Nanobody mutants against an acylphosphatase

The target is an acylphosphatase from Pseudomonadota, a small enzyme that hydrolyses acyl phosphates. Its site for this nanobody lies mostly across beta strands, with a few loop and helix residues at the margins.

Target sequence: MARTVHVIVFGKVQGVGYRAWTEYKARMAGLSGWVRNRRDGTVEALFSGEPDVVDAMAQACSRGPRLSAVEDVVTTEREEEPAPGFQVLPTA

Starting nanobody (VHH) sequence: EVQLVESGGGLVQPGRSLTLSCAASGFLFRYNLTGWYRQAPGKQRELVAAISSKQAFYADSVKGRFTISRDNAKNSIYLQMNSLRPEDTALYYCAAELRRLSKTYWGQGTQVTVSS

Modelled complex:
């Protein structure tokens, strides 16, 4: 059964390749969902797929790409099931 | 001993405002991720707002109506809720993630009911 989590990443996380890094990791892990920048300076993502894989991806967001300085990650369960594949969405 | 105590909930009419407060003991809000969650009957608990350093996040359903703030001198966080709607009816929880312990602590919750 698929698990879906919503993730908000705080810190120095925009302009550091975070979205490209997230897309690469999520696609390699076979996850569905999306990632986007928010105008408040955070990065927002949705990950859906195998529960252990989703948990590992959310955990990886605490490290991020090498140029990032992640301060905090908020993860919340969601019931929604995104379309297959992983996308980078427009800034919200 | 880590403790979070919410207050400020109540019964209000649609369109009115409430301010929720959360006081912490055993740790300082200023060094930790903190936020407000809510849970309506029969629904999953959802993140309403969170604050980290100088960045704040708001759920789309409350953006523009709710404001989270932190008062480091009083070691408290607040949720100002304006233009309240029946859909905002829920048990509201204060939460903090203590970075040193990698552990999330929850208050007991304060009920907000928006009804005519």

All structures and binding effects described here are computed predictions, and none is an experimental measurement. Residues are numbered sequentially along each chain, not by an antibody scheme. Each mutant is made from the template, meaning the best design so far, and is compared with it.

Problem: Binder Gln55, in CDR2, lies against target Phe10 and hydrogen bonds to the backbone of target Gly11 and Gly41. What does Gln55 to Tyr do?

Solution: The mutant underperforms the template in silico by a wide margin. It has no reliable modelled pose, but a reasonable inference is that the ring cannot reproduce the amide's backbone hydrogen bonds.

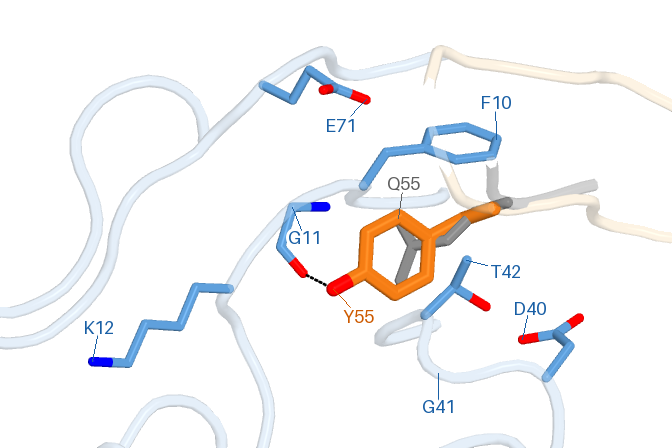
Gln55 to Tyr, with the old side chain gray, the new one orange, and target residues including Phe10, Gly11 and Gly41 blue. Each close-up shows one of several predicted models, with close polar atoms joined by dashes; some don't hold up in repeat predictions, and the text doesn't count them.

Problem: Binder Ala50, also in CDR2, only grazes target Phe10. How does Ala50 to Tyr fare?

Solution: It greatly underperforms in silico, and the nanobody cannot be placed with confidence. There may be too little room beside target Phe10 for a second ring.

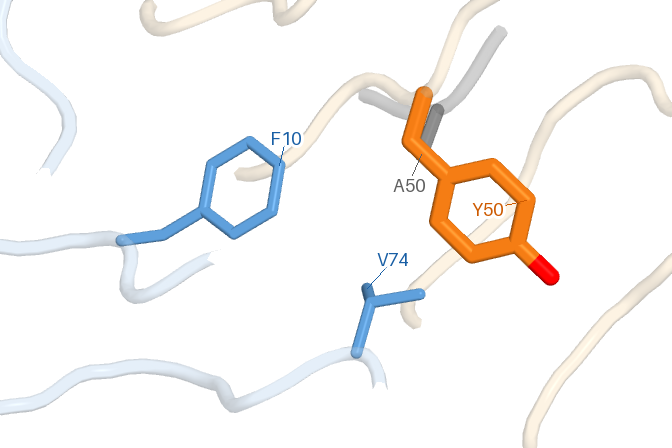
Ala50 to Tyr, with target Phe10 and Val74.

Problem: In CDR3, binder Arg99 forms a salt bridge with target Asp72. What follows from Arg99 to Tyr?

Solution: The template far outperforms this mutant in silico. No dependable pose emerges, plausibly because neutral tyrosine cannot pair with the aspartate's charge.

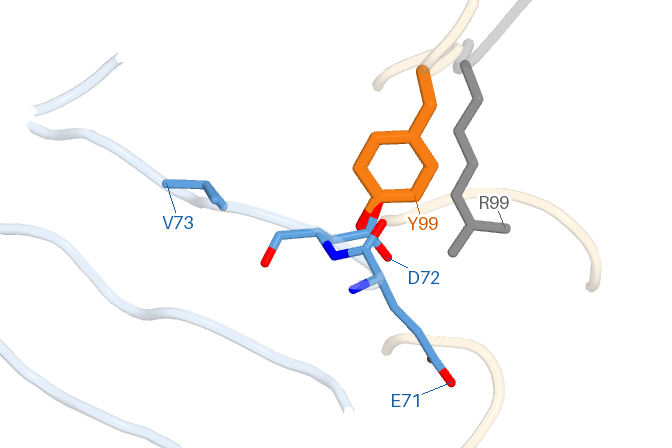
Arg99 to Tyr, laid onto the template's pose, with target Glu71, Asp72 and Val73.

Problem: The methyl group of binder Ala50 sits just within reach of target Phe10. What happens with Ala50 to Trp?

Solution: This mutant underperforms severely in silico, leaving its placement uncertain. With tyrosine and tryptophan faring alike, the position probably needs to stay small. A light contact need not mean there is space to fill.

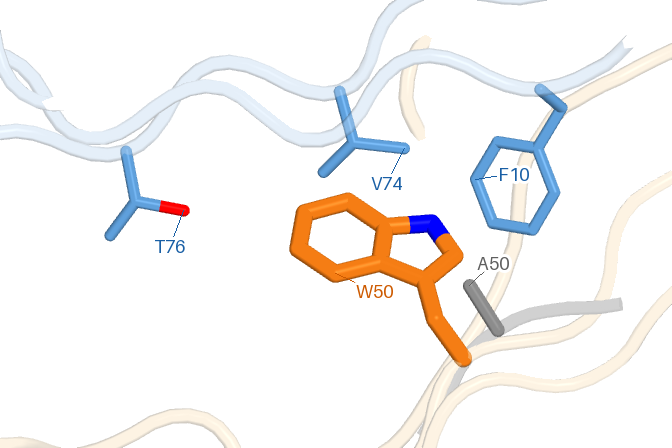
Ala50 to Trp, with target Phe10, Val74 and Thr76.

Problem: Binder Leu33, in CDR1, rests against target Asp72 and Val74. How does Leu33 to Asn compare?

Solution: In silico it underperforms by a large amount and yields no trustworthy pose. Asparagine is close to leucine in size, so the likely trouble is a polar amide where the target offers a nonpolar valine.

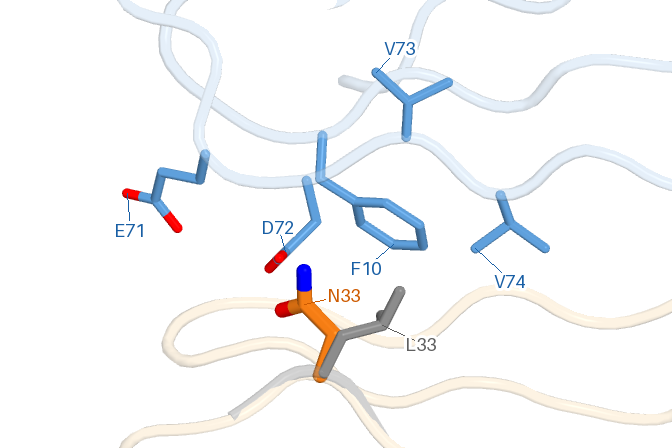
Leu33 to Asn, laid onto the template's pose, with target Phe10, Asp72 and Val74.

Problem: Binder Arg99 pairs its positive charge with target Asp72. What is the effect of Arg99 to Asn?

Solution: The mutant heavily underperforms in silico, and its position on the target is unresolved. Both replacements at this site can hydrogen bond, which suggests that arginine's charge, perhaps with its reach, is what matters.

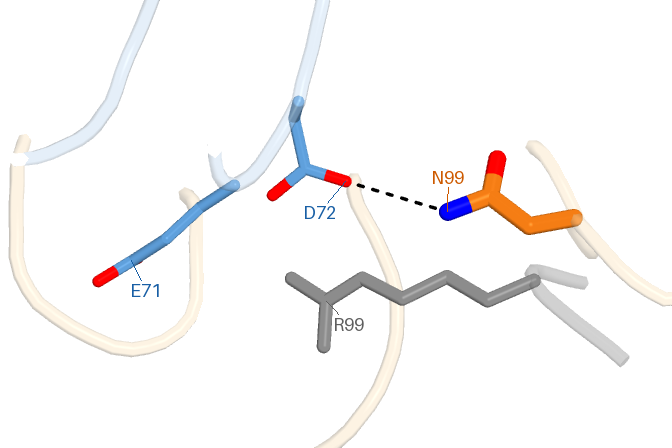
Arg99 to Asn, with target Glu71 and Asp72.

Problem: Binder Glu97, in CDR3, makes only glancing contact with target Val73. What does Glu97 to Arg do?

Solution: It outperforms the starting design in silico and becomes the template. Arg97 also just brushes target Val73, so direct contacts do not explain the gain. Reversing the charge may suit the nearby acidic target residues Glu71 and Asp72.

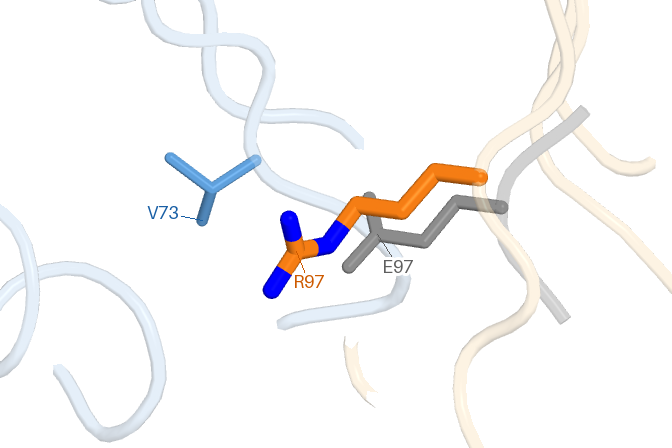
Glu97 to Arg, with target Val73.

Problem: The ring of binder Phe57, in CDR2, lies across target Ile8, Phe10 and Arg38. How does Phe57 to Met fare?

Solution: The mutant underperforms in silico. Met57 still meets target Ile8 and Phe10 but misses Arg38, and binder Gln44 loses contact with target Arg78. A flat ring probably covers this patch better than a narrow, flexible chain.

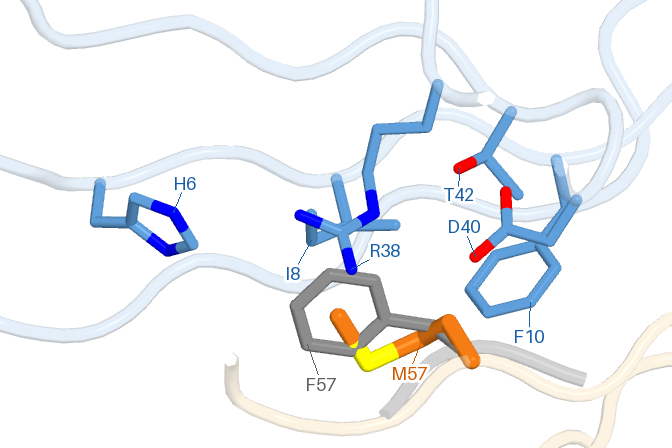
Phe57 to Met, with target Ile8, Phe10 and Arg38.

Problem: In the current template, binder Leu33 touches target Phe10, Asp72 and Val74. What comes of Leu33 to Val?

Solution: Valine outperforms leucine in silico and is carried forward with Arg97. Val33 keeps target Phe10 and Asp72 but leaves Val74. Binder Tyr37, Gln55 and Arg97 gain packing against target Thr76, Thr42 and Asp72, respectively. Meanwhile binder Leu47 parts from target Val74, and binder Ser52 loses its hydrogen bonds to target Glu71 and Asp72. A shorter side chain that remains nonpolar seems to let the surfaces settle together differently.

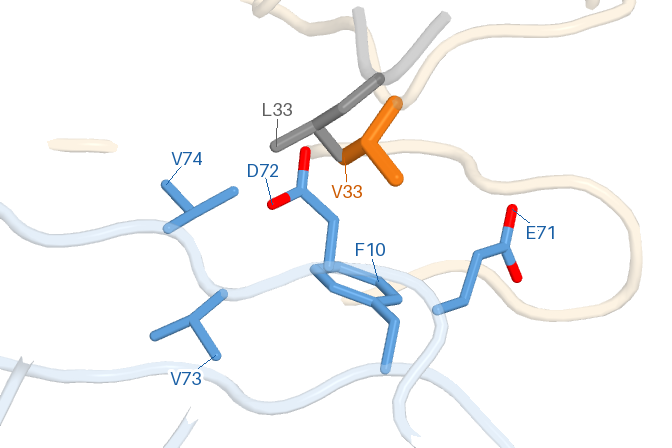
Leu33 to Val, with target Phe10, Asp72 and Val74.

Problem: Binder Phe57 now contacts target His6, Ile8, Phe10 and Arg38. What does Phe57 to Tyr change?

Solution: The two designs are about level in silico, so the template stays. Tyr57 covers target Ile8, Phe10 and Arg38 but not His6, and binder Arg99 loses its packing against target Glu71. Taken with the methionine result, this suggests that the ring matters and the hydroxyl adds little.

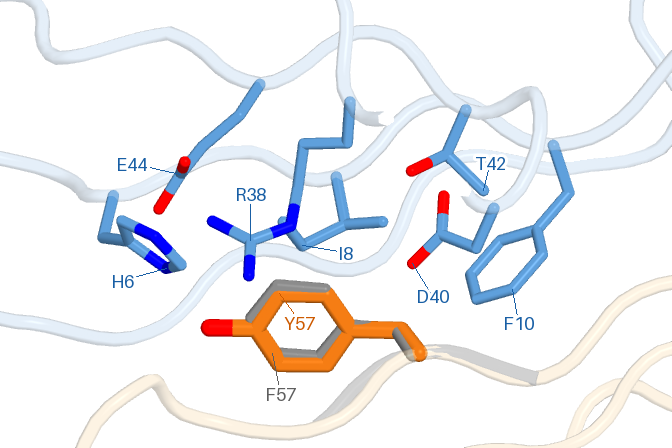
Phe57 to Tyr, with target His6, Ile8, Phe10 and Arg38.

Problem: Binder Gln55 hydrogen bonds to the backbone of target Gly11 and Gly41 and leans on Thr42. How does Gln55 to Met compare?

Solution: Methionine underperforms glutamine in silico. It touches target Phe10 and Gly41 without forming those bonds. Binder Ser52 gains a hydrogen bond to target Glu71, while binder Arg97 and Arg99 lose packing against target Asp72 and Glu71, respectively. Similar length is apparently no substitute for the amide.

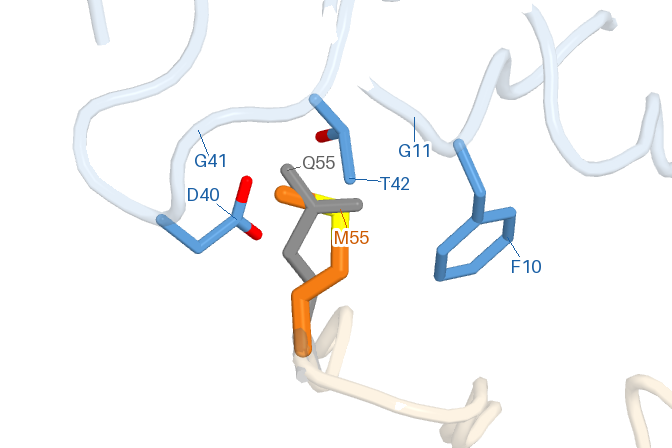
Gln55 to Met, with target Phe10, Gly11, Gly41 and Thr42.

Problem: Binder Val33 sits against target Phe10 and Asp72. What happens with Val33 to Lys?

Solution: This mutant underperforms sharply in silico. Lys33 touches only target Asp72 and makes no salt bridge. Binder Arg97 loses both its packing and its salt bridge with that aspartate, and binder Gln55 leaves target Thr42. A long, charged chain likely disrupts a spot suited to compact nonpolar groups, even with an opposite charge nearby.

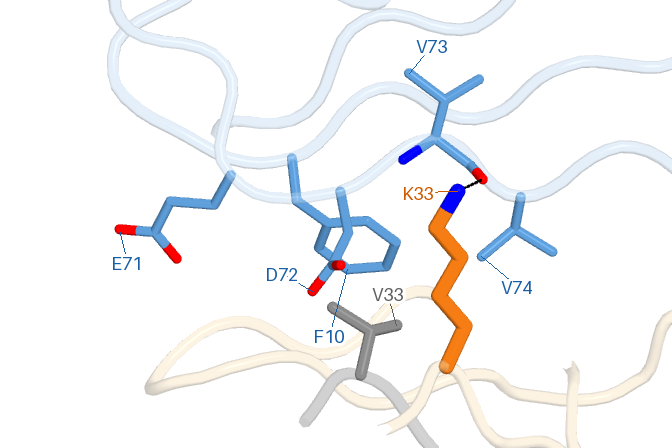
Val33 to Lys, with target Phe10, Asp72 and Val74.

Problem: Binder Gln55 contacts target Thr42 while bonding to the backbone of target Gly11 and Gly41. What follows from Gln55 to Trp?

Solution: In silico, the template outperforms it by far. Trp55 spreads over target Phe10, Gly11, Gly41 and Glu71, but the backbone bonds vanish. Binder Val33 reaches target Val74, and binder Tyr37 and Ser52 gain hydrogen bonds. However, binder Arg97 loses its salt bridge and packing with target Asp72, and binder Arg99 its packing with target Glu71. Losing the amide appears costly, and more so when a bulky ring replaces it.

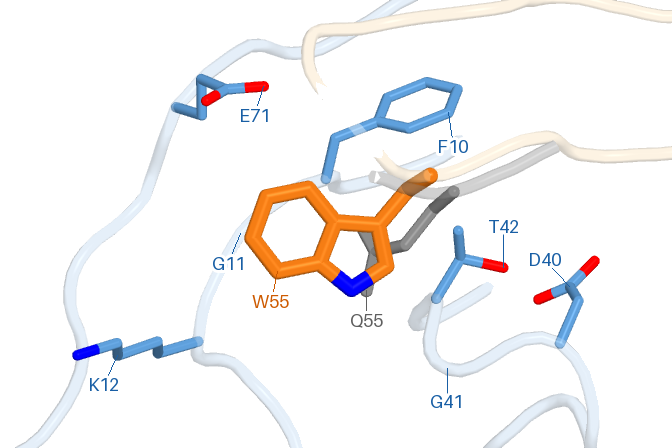
Gln55 to Trp, with target Phe10, Gly11, Gly41 and Glu71.

Problem: Binder Ser53, in CDR2, hydrogen bonds to target Glu71 through both its backbone and its hydroxyl. How does Ser53 to Asn fare?

Solution: It underperforms the template in silico. Asn53 keeps only the backbone bond. Binder Val33, Ser52 and Gln55 pick up contacts, but binder Arg97 and Arg99 lose packing against target Asp72 and Glu71, respectively. The short hydroxyl is probably better placed for the carboxylate than the longer amide.

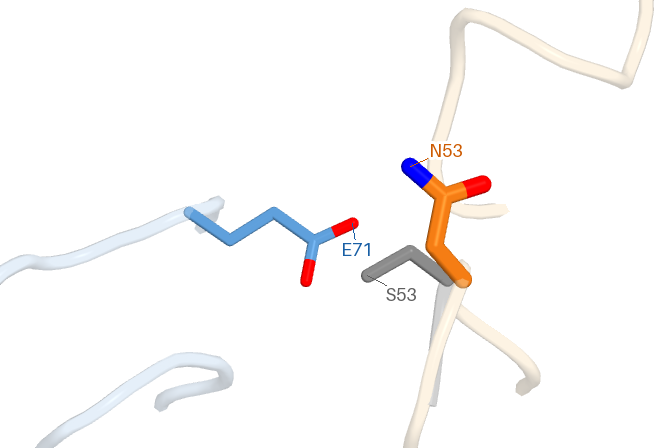
Ser53 to Asn, with target Glu71.

Problem: Binder Phe29, in CDR1, has no consistent contact with the target. What is the effect of Phe29 to Ser?

Solution: The mutant outperforms in silico and takes over as the template. Ser29 has no consistent contact either, yet binder Asn32 now meets target Asp72, binder Val33 reaches target Val74, and binder Ser52 hydrogen bonds to target Glu71. The benefit is presumably indirect, perhaps through a change in how CDR1 sits.

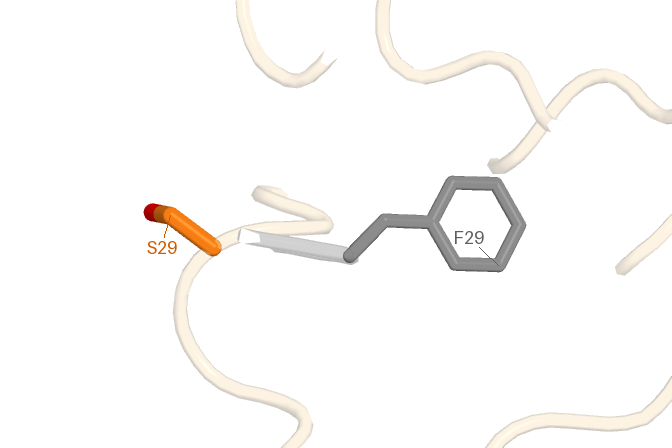
Phe29 to Ser, with the old binder laid onto the new pose and no target residue close enough to draw.

Problem: Binder Ser52, in CDR2, touches target Phe10 and hydrogen bonds to target Glu71. What does Ser52 to His do?

Solution: It roughly matches the template in silico and is not carried forward. His52 keeps both interactions and adds packing against target Glu71. Binder Val33 and Tyr37 gain hydrogen bonds, but binder Ser53 loses its bonds to target Glu71 and binder Phe57 leaves target Phe10. The gains and losses seem to cancel.

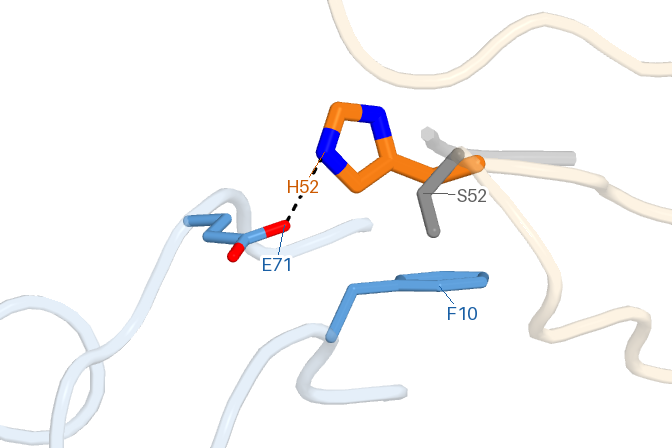
Ser52 to His, with target Phe10 and Glu71.

Problem: Binder Asn32, in CDR1, lies against target Asp72. How does Asn32 to Arg compare?

Solution: Arginine here underperforms asparagine in silico. Arg32 keeps that contact and hydrogen bonds to the backbone of target Glu71. Yet binder Arg97 loses packing against target Asp72, and binder Arg99 loses its bonds to the backbone of target Ser62 and Val70. The added arginine may compete with those already serving this acidic patch.

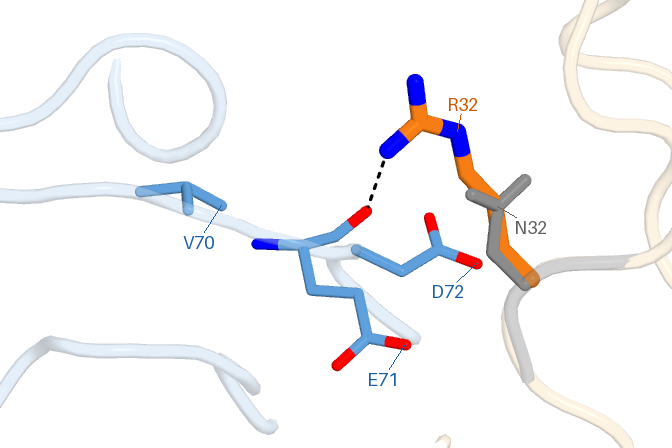
Asn32 to Arg, with target Val70, Glu71 and Asp72.

The best design overall carries Phe29 to Ser, Leu33 to Val and Glu97 to Arg. It far outperforms the starting design in silico, and its interface is predicted with confidence.

Best design sequence: EVQLVESGGGLVQPGRSLTLSCAASGFLSRYNVTGWYRQAPGKQRELVAAISSKQAFYADSVKGRFTISRDNAKNSIYLQMNSLRPEDTALYYCAARLRRLSKTYWGQGTQVTVSS

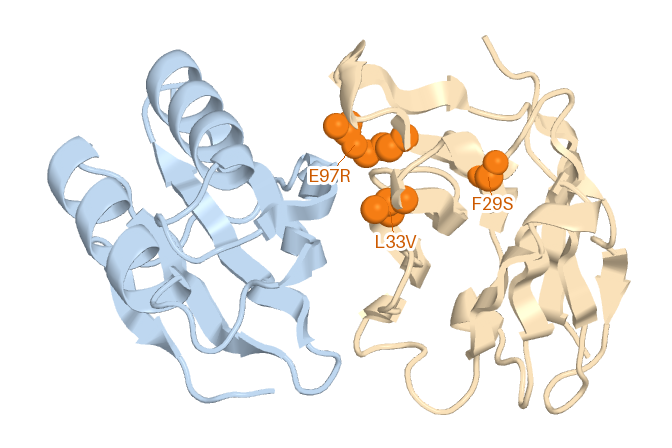
The whole final complex, with the target pale blue, the binder pale orange, and side chains that differ from the start as orange spheres.

For this target, the predictions favor a binder that meets the acidic stretch at Glu71 and Asp72 with well placed arginines in CDR3. Binder Arg97 forms the salt bridge with target Asp72, while binder Arg99 hydrogen bonds to the backbone of target Ser62, Val70 and Glu71. Hydrogen bond donors in CDR2 engage the side chain of target Glu71, with serine preferred at binder position 53 and either serine or histidine accepted at 52.

Around target Phe10, the predictions favor a compact nonpolar valine at binder position 33, a small alanine at 50, and an aromatic ring at 57. Glutamine suits position 55, where it reaches the backbone of target Gly11 and Gly41. Away from the contact surface, serine is preferred to phenylalanine at binder position 29. The modelled framework contacts, including binder Asp60 with target Arg36 and Arg38, remain untested by mutation.

The predictions disfavor large rings at binder positions 50 and 55, polar or charged side chains at 33, and an extra arginine at 32. They also argue against giving up the amide at 55, the ring at 57 or the positive charge at 99.